The starting design is a 126-residue nanobody that sits across the helices and strands on one face of its target, the CRISPR-associated endonuclease Cas2.

Target sequence: MSVLIFDIPRDSNTVEKRINRELRRMDAKMIQHSVWQLDDVQDLMKVALEIKQSGGKARILEERFIF

Starting design: QVQLQESGGGLVQPGGSLRLSCAASGFTFKDSIMYWVRQAPEKGLEWVSTIISKDGSTYYKDSVKGRFTVSRDNAKNTLYLQMNSLKPEDAAQYYCAKAKGGIYDVGDDDGEYIYRGQGTQVTVSS

Structure prediction before any mutation:
């Protein structure tokens, strides 16, 4: 399971709303604001790259158990 | 054992073109997301372009969009960057890159989470 974490340093209502809509269309699960889960890392990477193309920052992490 | 070897850099005048190549080995290239990043002297790594393996989608830093084209040849395990209309601000050491796994970051840091080759120098001067 992969997690997208992003930061759009200026509140751009249009960019953030578009990104959230796209994540919902993919059935990604919002864990918290700007933190979303999806199994398909390549689909999350496409969203991360759209964020970076809009001047934001994004990172994708793979979850693992440590206990 | 991941190996990436960039080539094709050189000196060009503003408005010129170069085609970079990256020979890849030690991993399943056709299944991997591949990146181009660059670094100017005394600057951090800068993301340039990404190509998705699933559907071949391409993404570009805004300042190179329309001028640069990333592509891949999965049969030859080779990544390419066609650079047109080069500007002085494009001068840098160019690296092809692949994520180390567990973390996918696109080169806006010190390169801790990517594999990259030795790079190839692009110089743009009149």
């Amino acid at each position: 399971m992969s997690v997208l974490i992003f930061d759009i340093p200026r509140d751009s209502n249009t960019v953030e709303k578009r990104i959230n809509r796209e994540l919902r269309r993919m059935d990604a699960k919002m864990i918290q604001h700007s933190v979303w889960q999806l199994d398909d890392v390549q689909d999350l990477m496409k969203v991360a790259l759209e964020i970076k193309q809009s001047g934001g920052k994004a990172r994708i992490l793979e979850e693992r158990f440590i206990f | 054992q991941v190996q990436l070897q960039e080539s094709g850099g050189g000196l060009v005048q503003p408005g010129g073109s170069l085609r970079l190549s990256c020979a890849a080995s030690g991993f399943t290239f056709k299944d991997s997301i591949m990146y181009w990043v660059r670094q100017a002297p005394e600057k951090g790594l800068e993301w340039v372009s990404t190509i998705i393996s699933k559907d071949g989608s391409t993404y570009y830093k805004d300042s190179v969009k329309g001028r640069f084209t990333v592509s891949r040849d999965n049969a030859k395990n080779t990544l390419y960057l066609q650079m047109n209309s080069l500007k002085p601000e494009d001068a840098a050491q160019y690296y092809c890159a692949k994520a180390k796994g567990g973390i996918y970051d696109v080169g806006d840091d010190d390169g801790e989470y990517i594999y990259r080759g030795q790079g190839t120098q692009v110089t743009v001067s009149s």

Numbering runs sequentially along each chain and follows no antibody scheme. Target residues are marked Cas2, and all others belong to the binder. The CDR1 and CDR2 loops and nearby framework cover the helical stretch from Cas2 Gln42 to Gln53, while CDR3 runs alongside the strand carrying Cas2 Arg59 to Glu62.

All structures and binding effects here are computed, not measured. Each mutant is compared with the parent sequence, meaning the best design so far.

## Mutant 1

Problem: Thr50 rests against Cas2 Leu49, and the Gly102 backbone hydrogen-bonds to Cas2 Glu62. What happens with leucine in place of Thr50 and arginine in place of Gly102?

Solution: Computed binding goes down, and no reliable pose emerges. Either larger side chain could crowd the interface, but their effects cannot be separated.

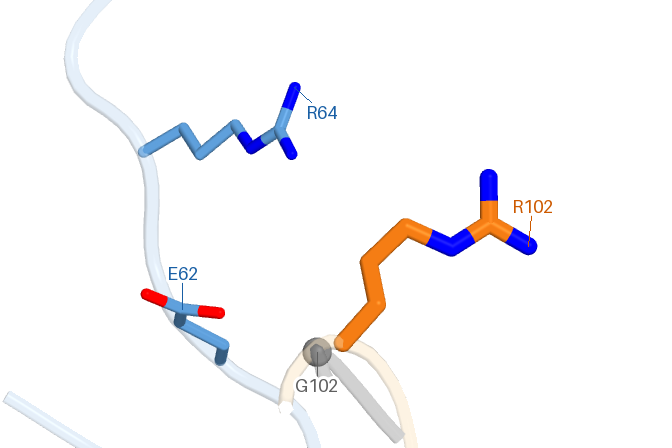
Arginine (orange) in place of Gly102 (gray), with Cas2 Glu62 and Arg64 (blue). Throughout, dashed lines are the polar contacts of just the one model drawn; the discussion ignores those that don't recur across predictions.

## Mutant 2

Problem: Tyr113 in CDR3 has no lasting contact with the target. What does phenylalanine in place of Tyr113 do?

Solution: The prediction is about level, so the parent sequence stays. Phe113 also makes no regular contact, suggesting that the hydroxyl contributes little.

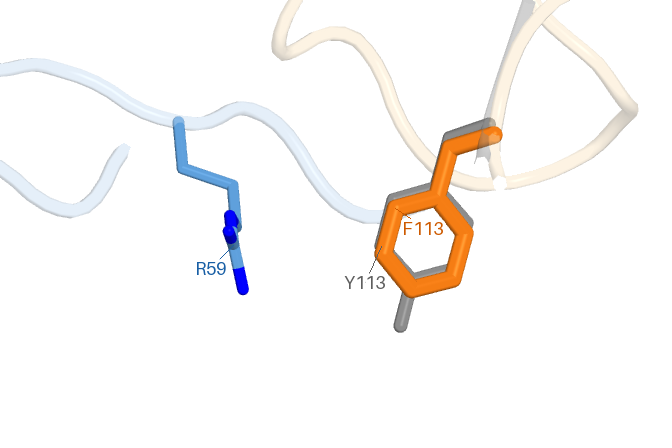
Phenylalanine in place of Tyr113, with Cas2 Arg59.

## Mutant 3

Problem: Asp108 in CDR3 forms a salt bridge with Cas2 Lys52. How does glutamine in place of Asp108 fare?

Solution: Computed binding hardly moves, and the substitution is not kept. The neutral amide only brushes Cas2 Lys52 and Lys57, so this salt bridge appears dispensable.

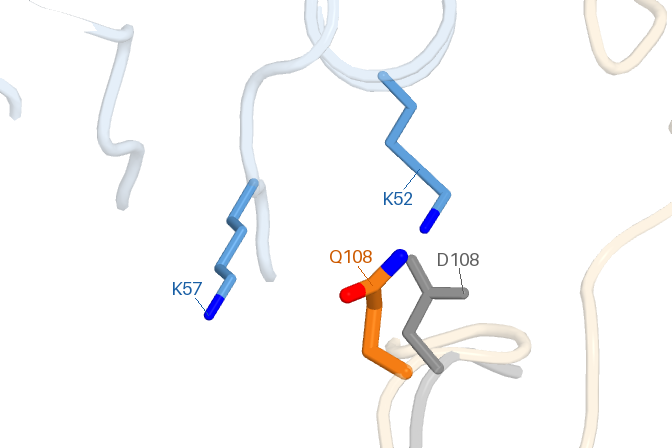
Glutamine in place of Asp108, with Cas2 Lys52 and Lys57.

## Mutant 4

Problem: Ile52 in CDR2 lies against Cas2 Gln42, Met45 and Lys46. What follows from glutamate in place of Ile52?

Solution: The mutant comes out far behind in the prediction, with no dependable pose. Despite the nearby lysine, burying a carboxylate against methionine is probably costly.

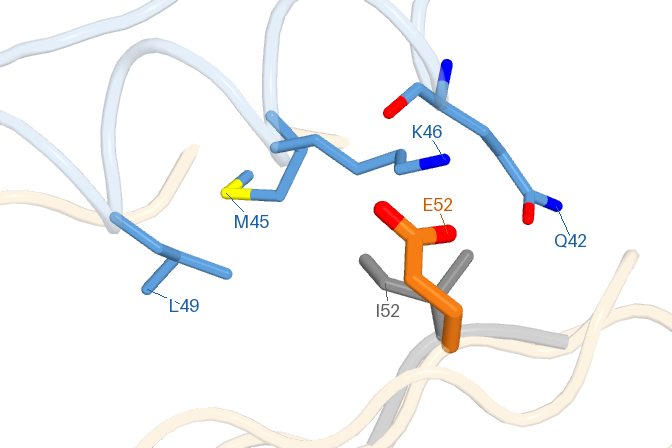
Glutamate in place of Ile52, overlaid on the parent pose, with Cas2 Gln42, Met45 and Lys46.

## Mutant 5

Problem: What about alanine in place of Ile52, against the same Cas2 Gln42, Met45 and Lys46?

Solution: Computed binding goes down sharply, and the binder's placement is uncertain. A methyl group is likely too small to fill the space against the helix.

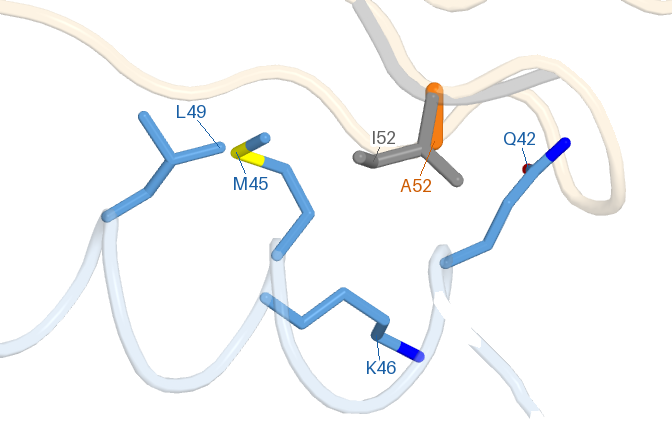
Alanine in place of Ile52, overlaid on the parent pose, with Cas2 Gln42, Met45 and Lys46.

## Mutant 6

Problem: Gly102 in CDR3 holds Cas2 Glu62 through backbone hydrogen bonds. What does alanine in place of Gly102 do?

Solution: It scores about level with the parent sequence and is set aside. Ala102 keeps the bond between backbones, though not the other bond to Cas2 Glu62. There seems to be room for a methyl group.

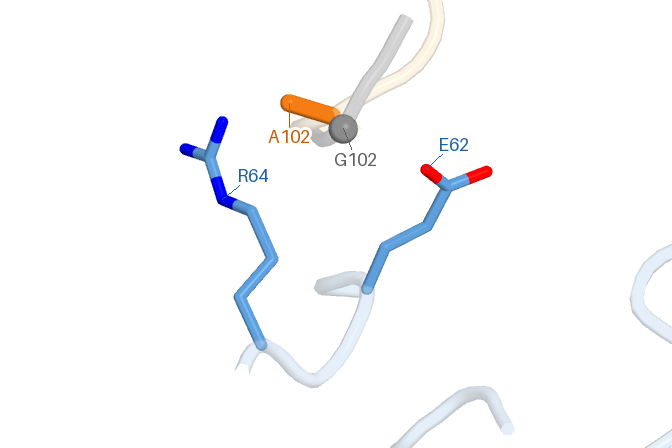
Alanine in place of Gly102, with Cas2 Glu62 and Arg64.

## Mutant 7

Problem: Ile52 meets Cas2 Gln42, Met45 and Lys46. How does tryptophan in place of Ile52 fare?

Solution: This mutant scores far below the parent sequence and yields no trustworthy pose. The indole is hydrophobic but probably too bulky for the site.

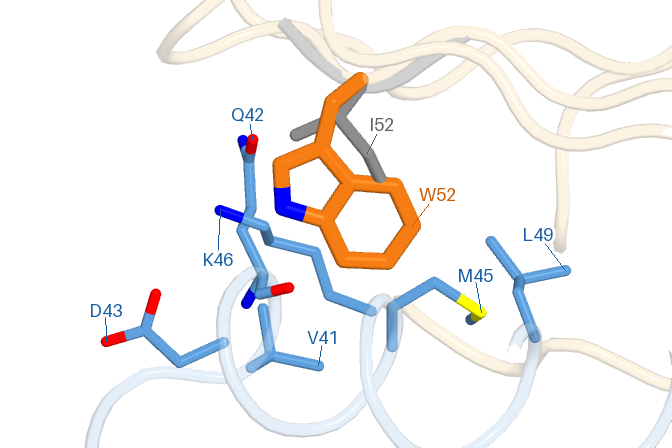
Tryptophan in place of Ile52, overlaid on the parent pose, with Cas2 Gln42, Met45, Lys46 and Leu49.

## Mutant 8

Problem: Ile33 in CDR1 touches Cas2 Gln42 and Met45. What happens with tyrosine in place of Ile33?

Solution: Computed binding goes down. Tyr33 touches the same residues, but Cas2 Gln42 loses its packing with Ile52 and its backbone hydrogen bond with Ser53. The larger ring may push CDR2 away.

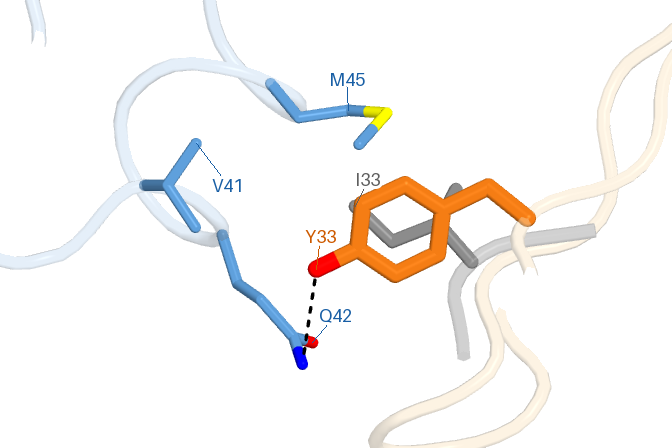
Tyrosine in place of Ile33, with Cas2 Val41, Gln42 and Met45.

## Mutant 9

Problem: Ile52 contacts Cas2 Gln42, Met45 and Lys46, while Tyr113 has no regular partner. What comes of leucine in place of Ile52 with phenylalanine in place of Tyr113?

Solution: The pair comes out ahead in the prediction, and this mutant becomes the parent sequence. Leu52 rests on Cas2 Met45 and Lys46, and Phe113 has no stable contact. Since Phe113 alone changes little, leucine is the likelier cause, perhaps because its branching fits the helix better.

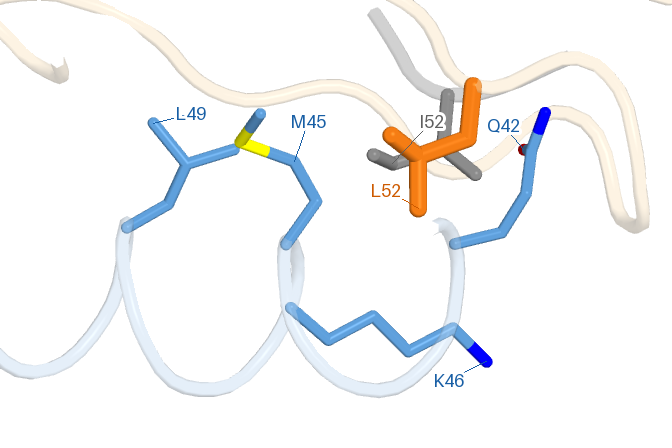
Leucine in place of Ile52, with Cas2 Gln42, Met45 and Lys46.

## Mutant 10

Problem: Leu52 touches Cas2 Met45 and Lys46. Tyr104 in CDR3 nestles among Cas2 Val41, Met45, Ile60 and Glu62, pairing backbones with Cas2 Ile60. What do valine in place of Leu52 and lysine in place of Tyr104 do?

Solution: Computed binding goes down steeply, leaving no reliable pose. Lysine brings charge to a largely nonpolar patch and valine shortens the reach to the helix, so either could be responsible.

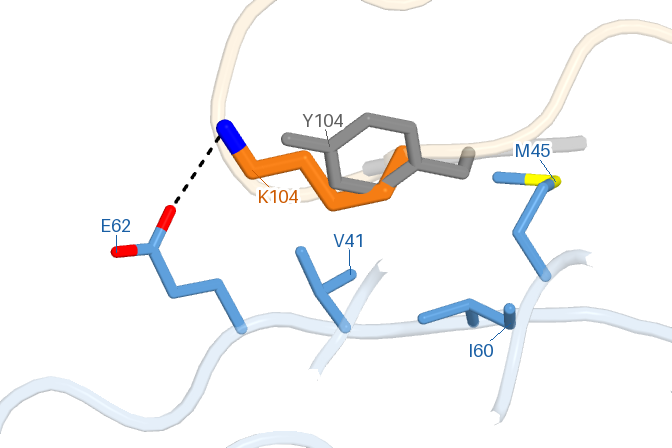
Lysine in place of Tyr104, with Cas2 Val41, Met45, Ile60 and Glu62.

## Mutant 11

Problem: Ala99, near the start of CDR3, has no lasting target contact. What does proline in place of Ala99 do?

Solution: Computed binding goes up, and Pro99 joins the parent sequence. It makes no regular contact itself, but Gly102 gains a backbone hydrogen bond to Cas2 Glu62. Proline restricts backbone rotation and may steady the loop.

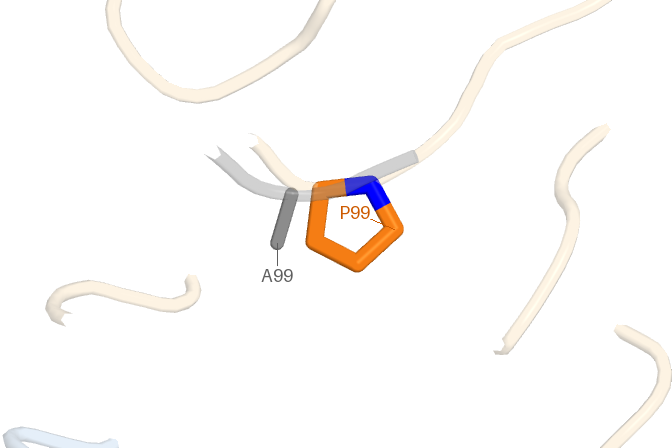
Proline in place of Ala99, with no Cas2 residue near enough to draw.

## Mutant 12

Problem: Gly107 in CDR3 only grazes Cas2 Lys52. How does isoleucine in place of Gly107 fare?

Solution: The mutant comes out behind in the prediction. Ile107 still only grazes that lysine, while neighbouring Val106 loses its packing against Cas2 Met45 and Leu49. The loop may need glycine's flexibility to seat the valine.

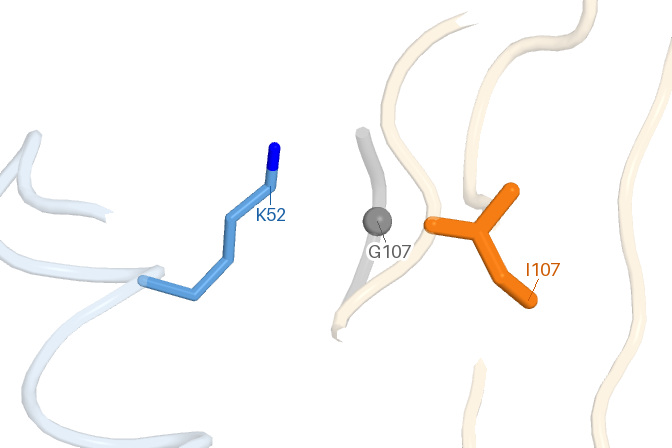
Isoleucine in place of Gly107, with Cas2 Lys52.

## Mutant 13

Problem: The Gly102 backbone hydrogen-bonds to Cas2 Glu62. What follows from proline in place of Gly102?

Solution: It scores below the parent sequence. Pro102 keeps the bond between backbones and leans on Cas2 Glu62, but Val106 comes away from Cas2 Met45 and Leu49. Since alanine is tolerated here, proline's constrained ring probably distorts the loop.

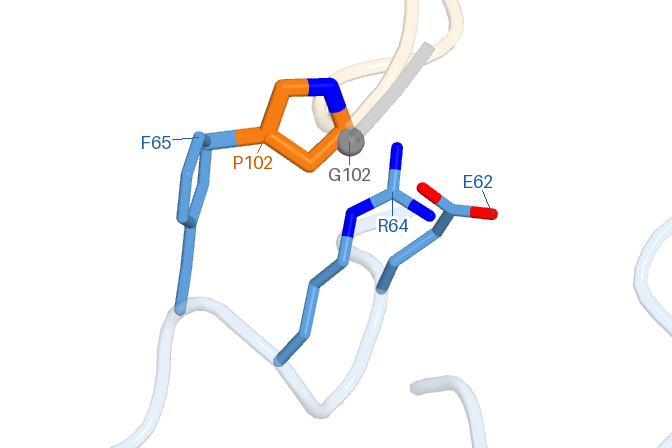
Proline in place of Gly102, with Cas2 Glu62, Arg64 and Phe65.

## Mutant 14

Problem: Tyr104 lies against Cas2 Val41, Met45, Ile60 and Glu62, and Val106 against Cas2 Met45, Ala48, Leu49 and Lys52. What happens with lysine in place of Tyr104 and glycine in place of Val106?

Solution: The prediction puts this mutant far behind, without a credible pose. Both substitutions remove nonpolar surface from CDR3, a plausible cause, though their shares are unknown.

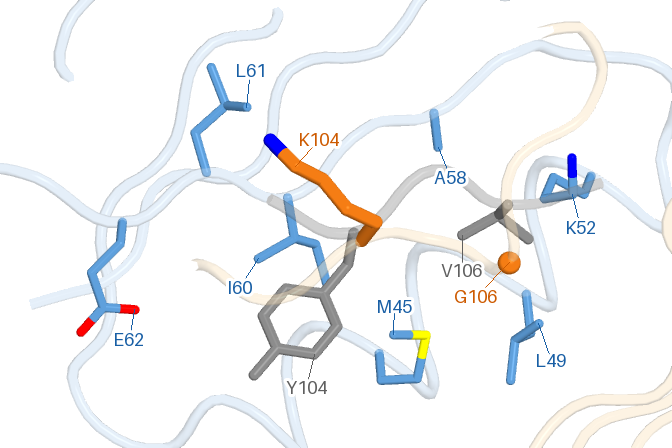
Lysine in place of Tyr104 and glycine in place of Val106, with Cas2 Met45, Leu49, Ile60 and Glu62.

## Mutant 15

Problem: Asp55 in CDR2 forms a salt bridge with Cas2 Lys46. What does leucine in place of Asp55 do?

Solution: Computed binding goes down. Leu55 finds no stable partner on the target, so the lost charge pairing is the likely reason.

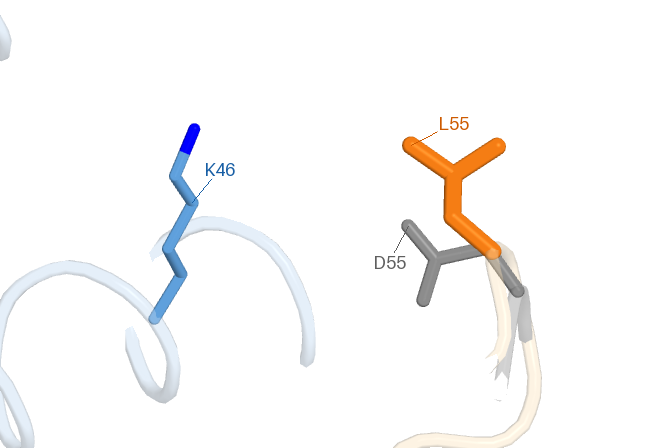
Leucine in place of Asp55, with Cas2 Lys46.

## Mutant 16

Problem: Tyr35 in CDR1 skims Cas2 Met45. Tyr104 touches Cas2 Val41, Met45, Ile60 and Glu62, also hydrogen-bonding to Cas2 Ile60 and Glu62. What comes of glycine in place of Tyr35 with glutamate in place of Tyr104?

Solution: The pair scores far below the parent sequence, and its placement is unresolved. Glu104 could be repelled by Cas2 Glu62, and Gly35 could leave a cavity in the binder, but neither is tested alone.

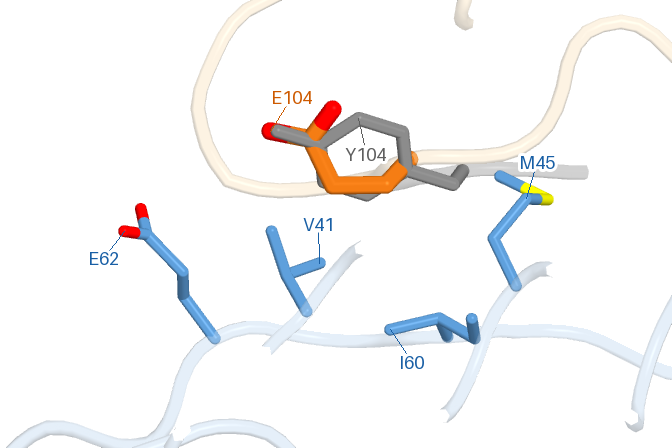
Glutamate in place of Tyr104, with Cas2 Val41, Met45, Ile60 and Glu62.

## Mutant 17

Problem: Neither Lys30 nor Ser32 in CDR1 regularly touches the target. What do serine in place of Lys30 and glutamate in place of Ser32 do?

Solution: Computed binding is essentially unchanged, and neither is kept. The new residues also stay off the target, which probably explains why the shift in charge matters little.

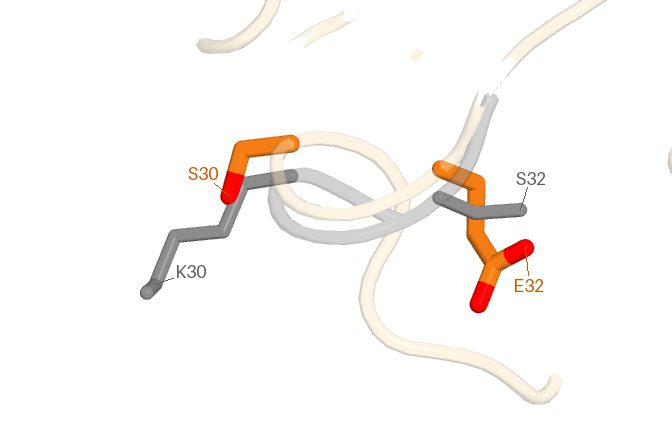
Serine in place of Lys30 and glutamate in place of Ser32, with no Cas2 residue near enough to draw.

## Mutant 18

Problem: Asp110 in CDR3 has no consistent target contact. How does leucine in place of Asp110 fare?

Solution: It comes out ahead in the prediction, and Leu110 enters the parent sequence. The leucine has no regular target partner, but Asp108 moves its salt bridge from Cas2 Lys52 to Cas2 Lys57, and Asp109 gains one with Cas2 Arg59. Thinning this run of negative charges may let the remaining aspartates settle against the strand.

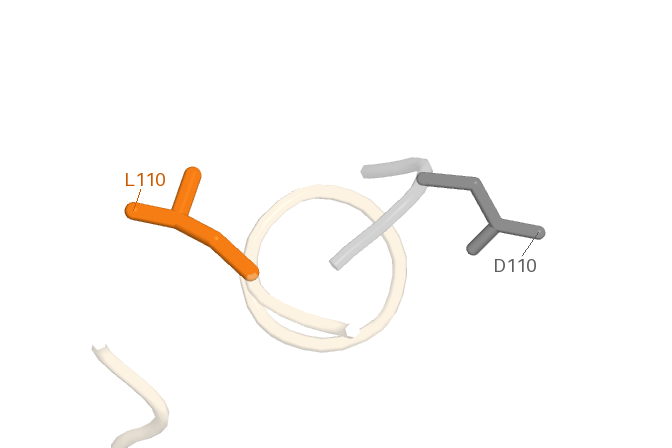
Leucine in place of Asp110, with the earlier binder overlaid on the new pose and no Cas2 residue near enough to draw.

## Mutant 19

Problem: In the current parent sequence, Phe113 rests against Cas2 Arg59. What happens with arginine in place of Phe113?

Solution: Computed binding goes down by a wide margin. Arg113 has no lasting contact, the Asp108 and Asp109 salt bridges vanish, and Trp47 leaves Cas2 Gln53, although Lys54 gains packing against Cas2 Asp40. The added positive charge probably repels Cas2 Arg59 and unsettles the loop.

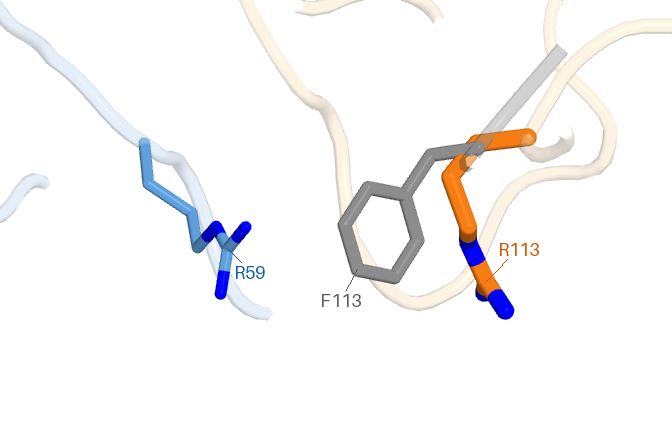
Arginine in place of Phe113, with Cas2 Arg59.

## What Cas2 wants from a binder

The best design is mutant 18, which comes out far ahead of the starting design in the prediction and has a confidently modelled interface. It carries leucine in place of Ile52, proline in place of Ala99, leucine in place of Asp110 and phenylalanine in place of Tyr113.

Final design: QVQLQESGGGLVQPGGSLRLSCAASGFTFKDSIMYWVRQAPEKGLEWVSTILSKDGSTYYKDSVKGRFTVSRDNAKNTLYLQMNSLKPEDAAQYYCAKPKGGIYDVGDDLGEFIYRGQGTQVTVSS

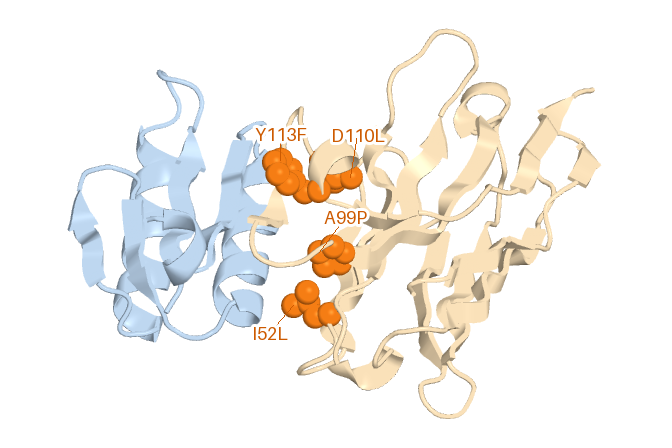
The final complex, with Cas2 pale blue, the binder pale orange and the side chains that differ from the start as orange spheres.

The predictions favor closely fitted nonpolar side chains around Cas2 Met45 and Leu49. Position 52 suits leucine, with isoleucine workable, and position 33 prefers isoleucine to tyrosine. Trp47, Thr50 and Tyr59 cover more of the helix. Tyr104 and Val106 span helix and strand and pair with the strand's backbone, though they are only ever changed in double mutants.

Around this core, the models favor complementary charges: Lys54 with Cas2 Asp40 and Asp43, Asp55 with Cas2 Lys46, Asp108 with Cas2 Lys57, and Asp105 and Asp109 with Cas2 Arg59, beside the uncharged ring of Phe113. They also favor residues that appear to shape CDR3, namely Pro99, glycine or alanine at 102, Gly107 and Leu110.

The predictions argue against acidic, tiny or very bulky side chains at 52, a nonpolar replacement for Asp55, proline at 102, isoleucine at 107, positive charge at 113 and, less certainly, either charge at 104.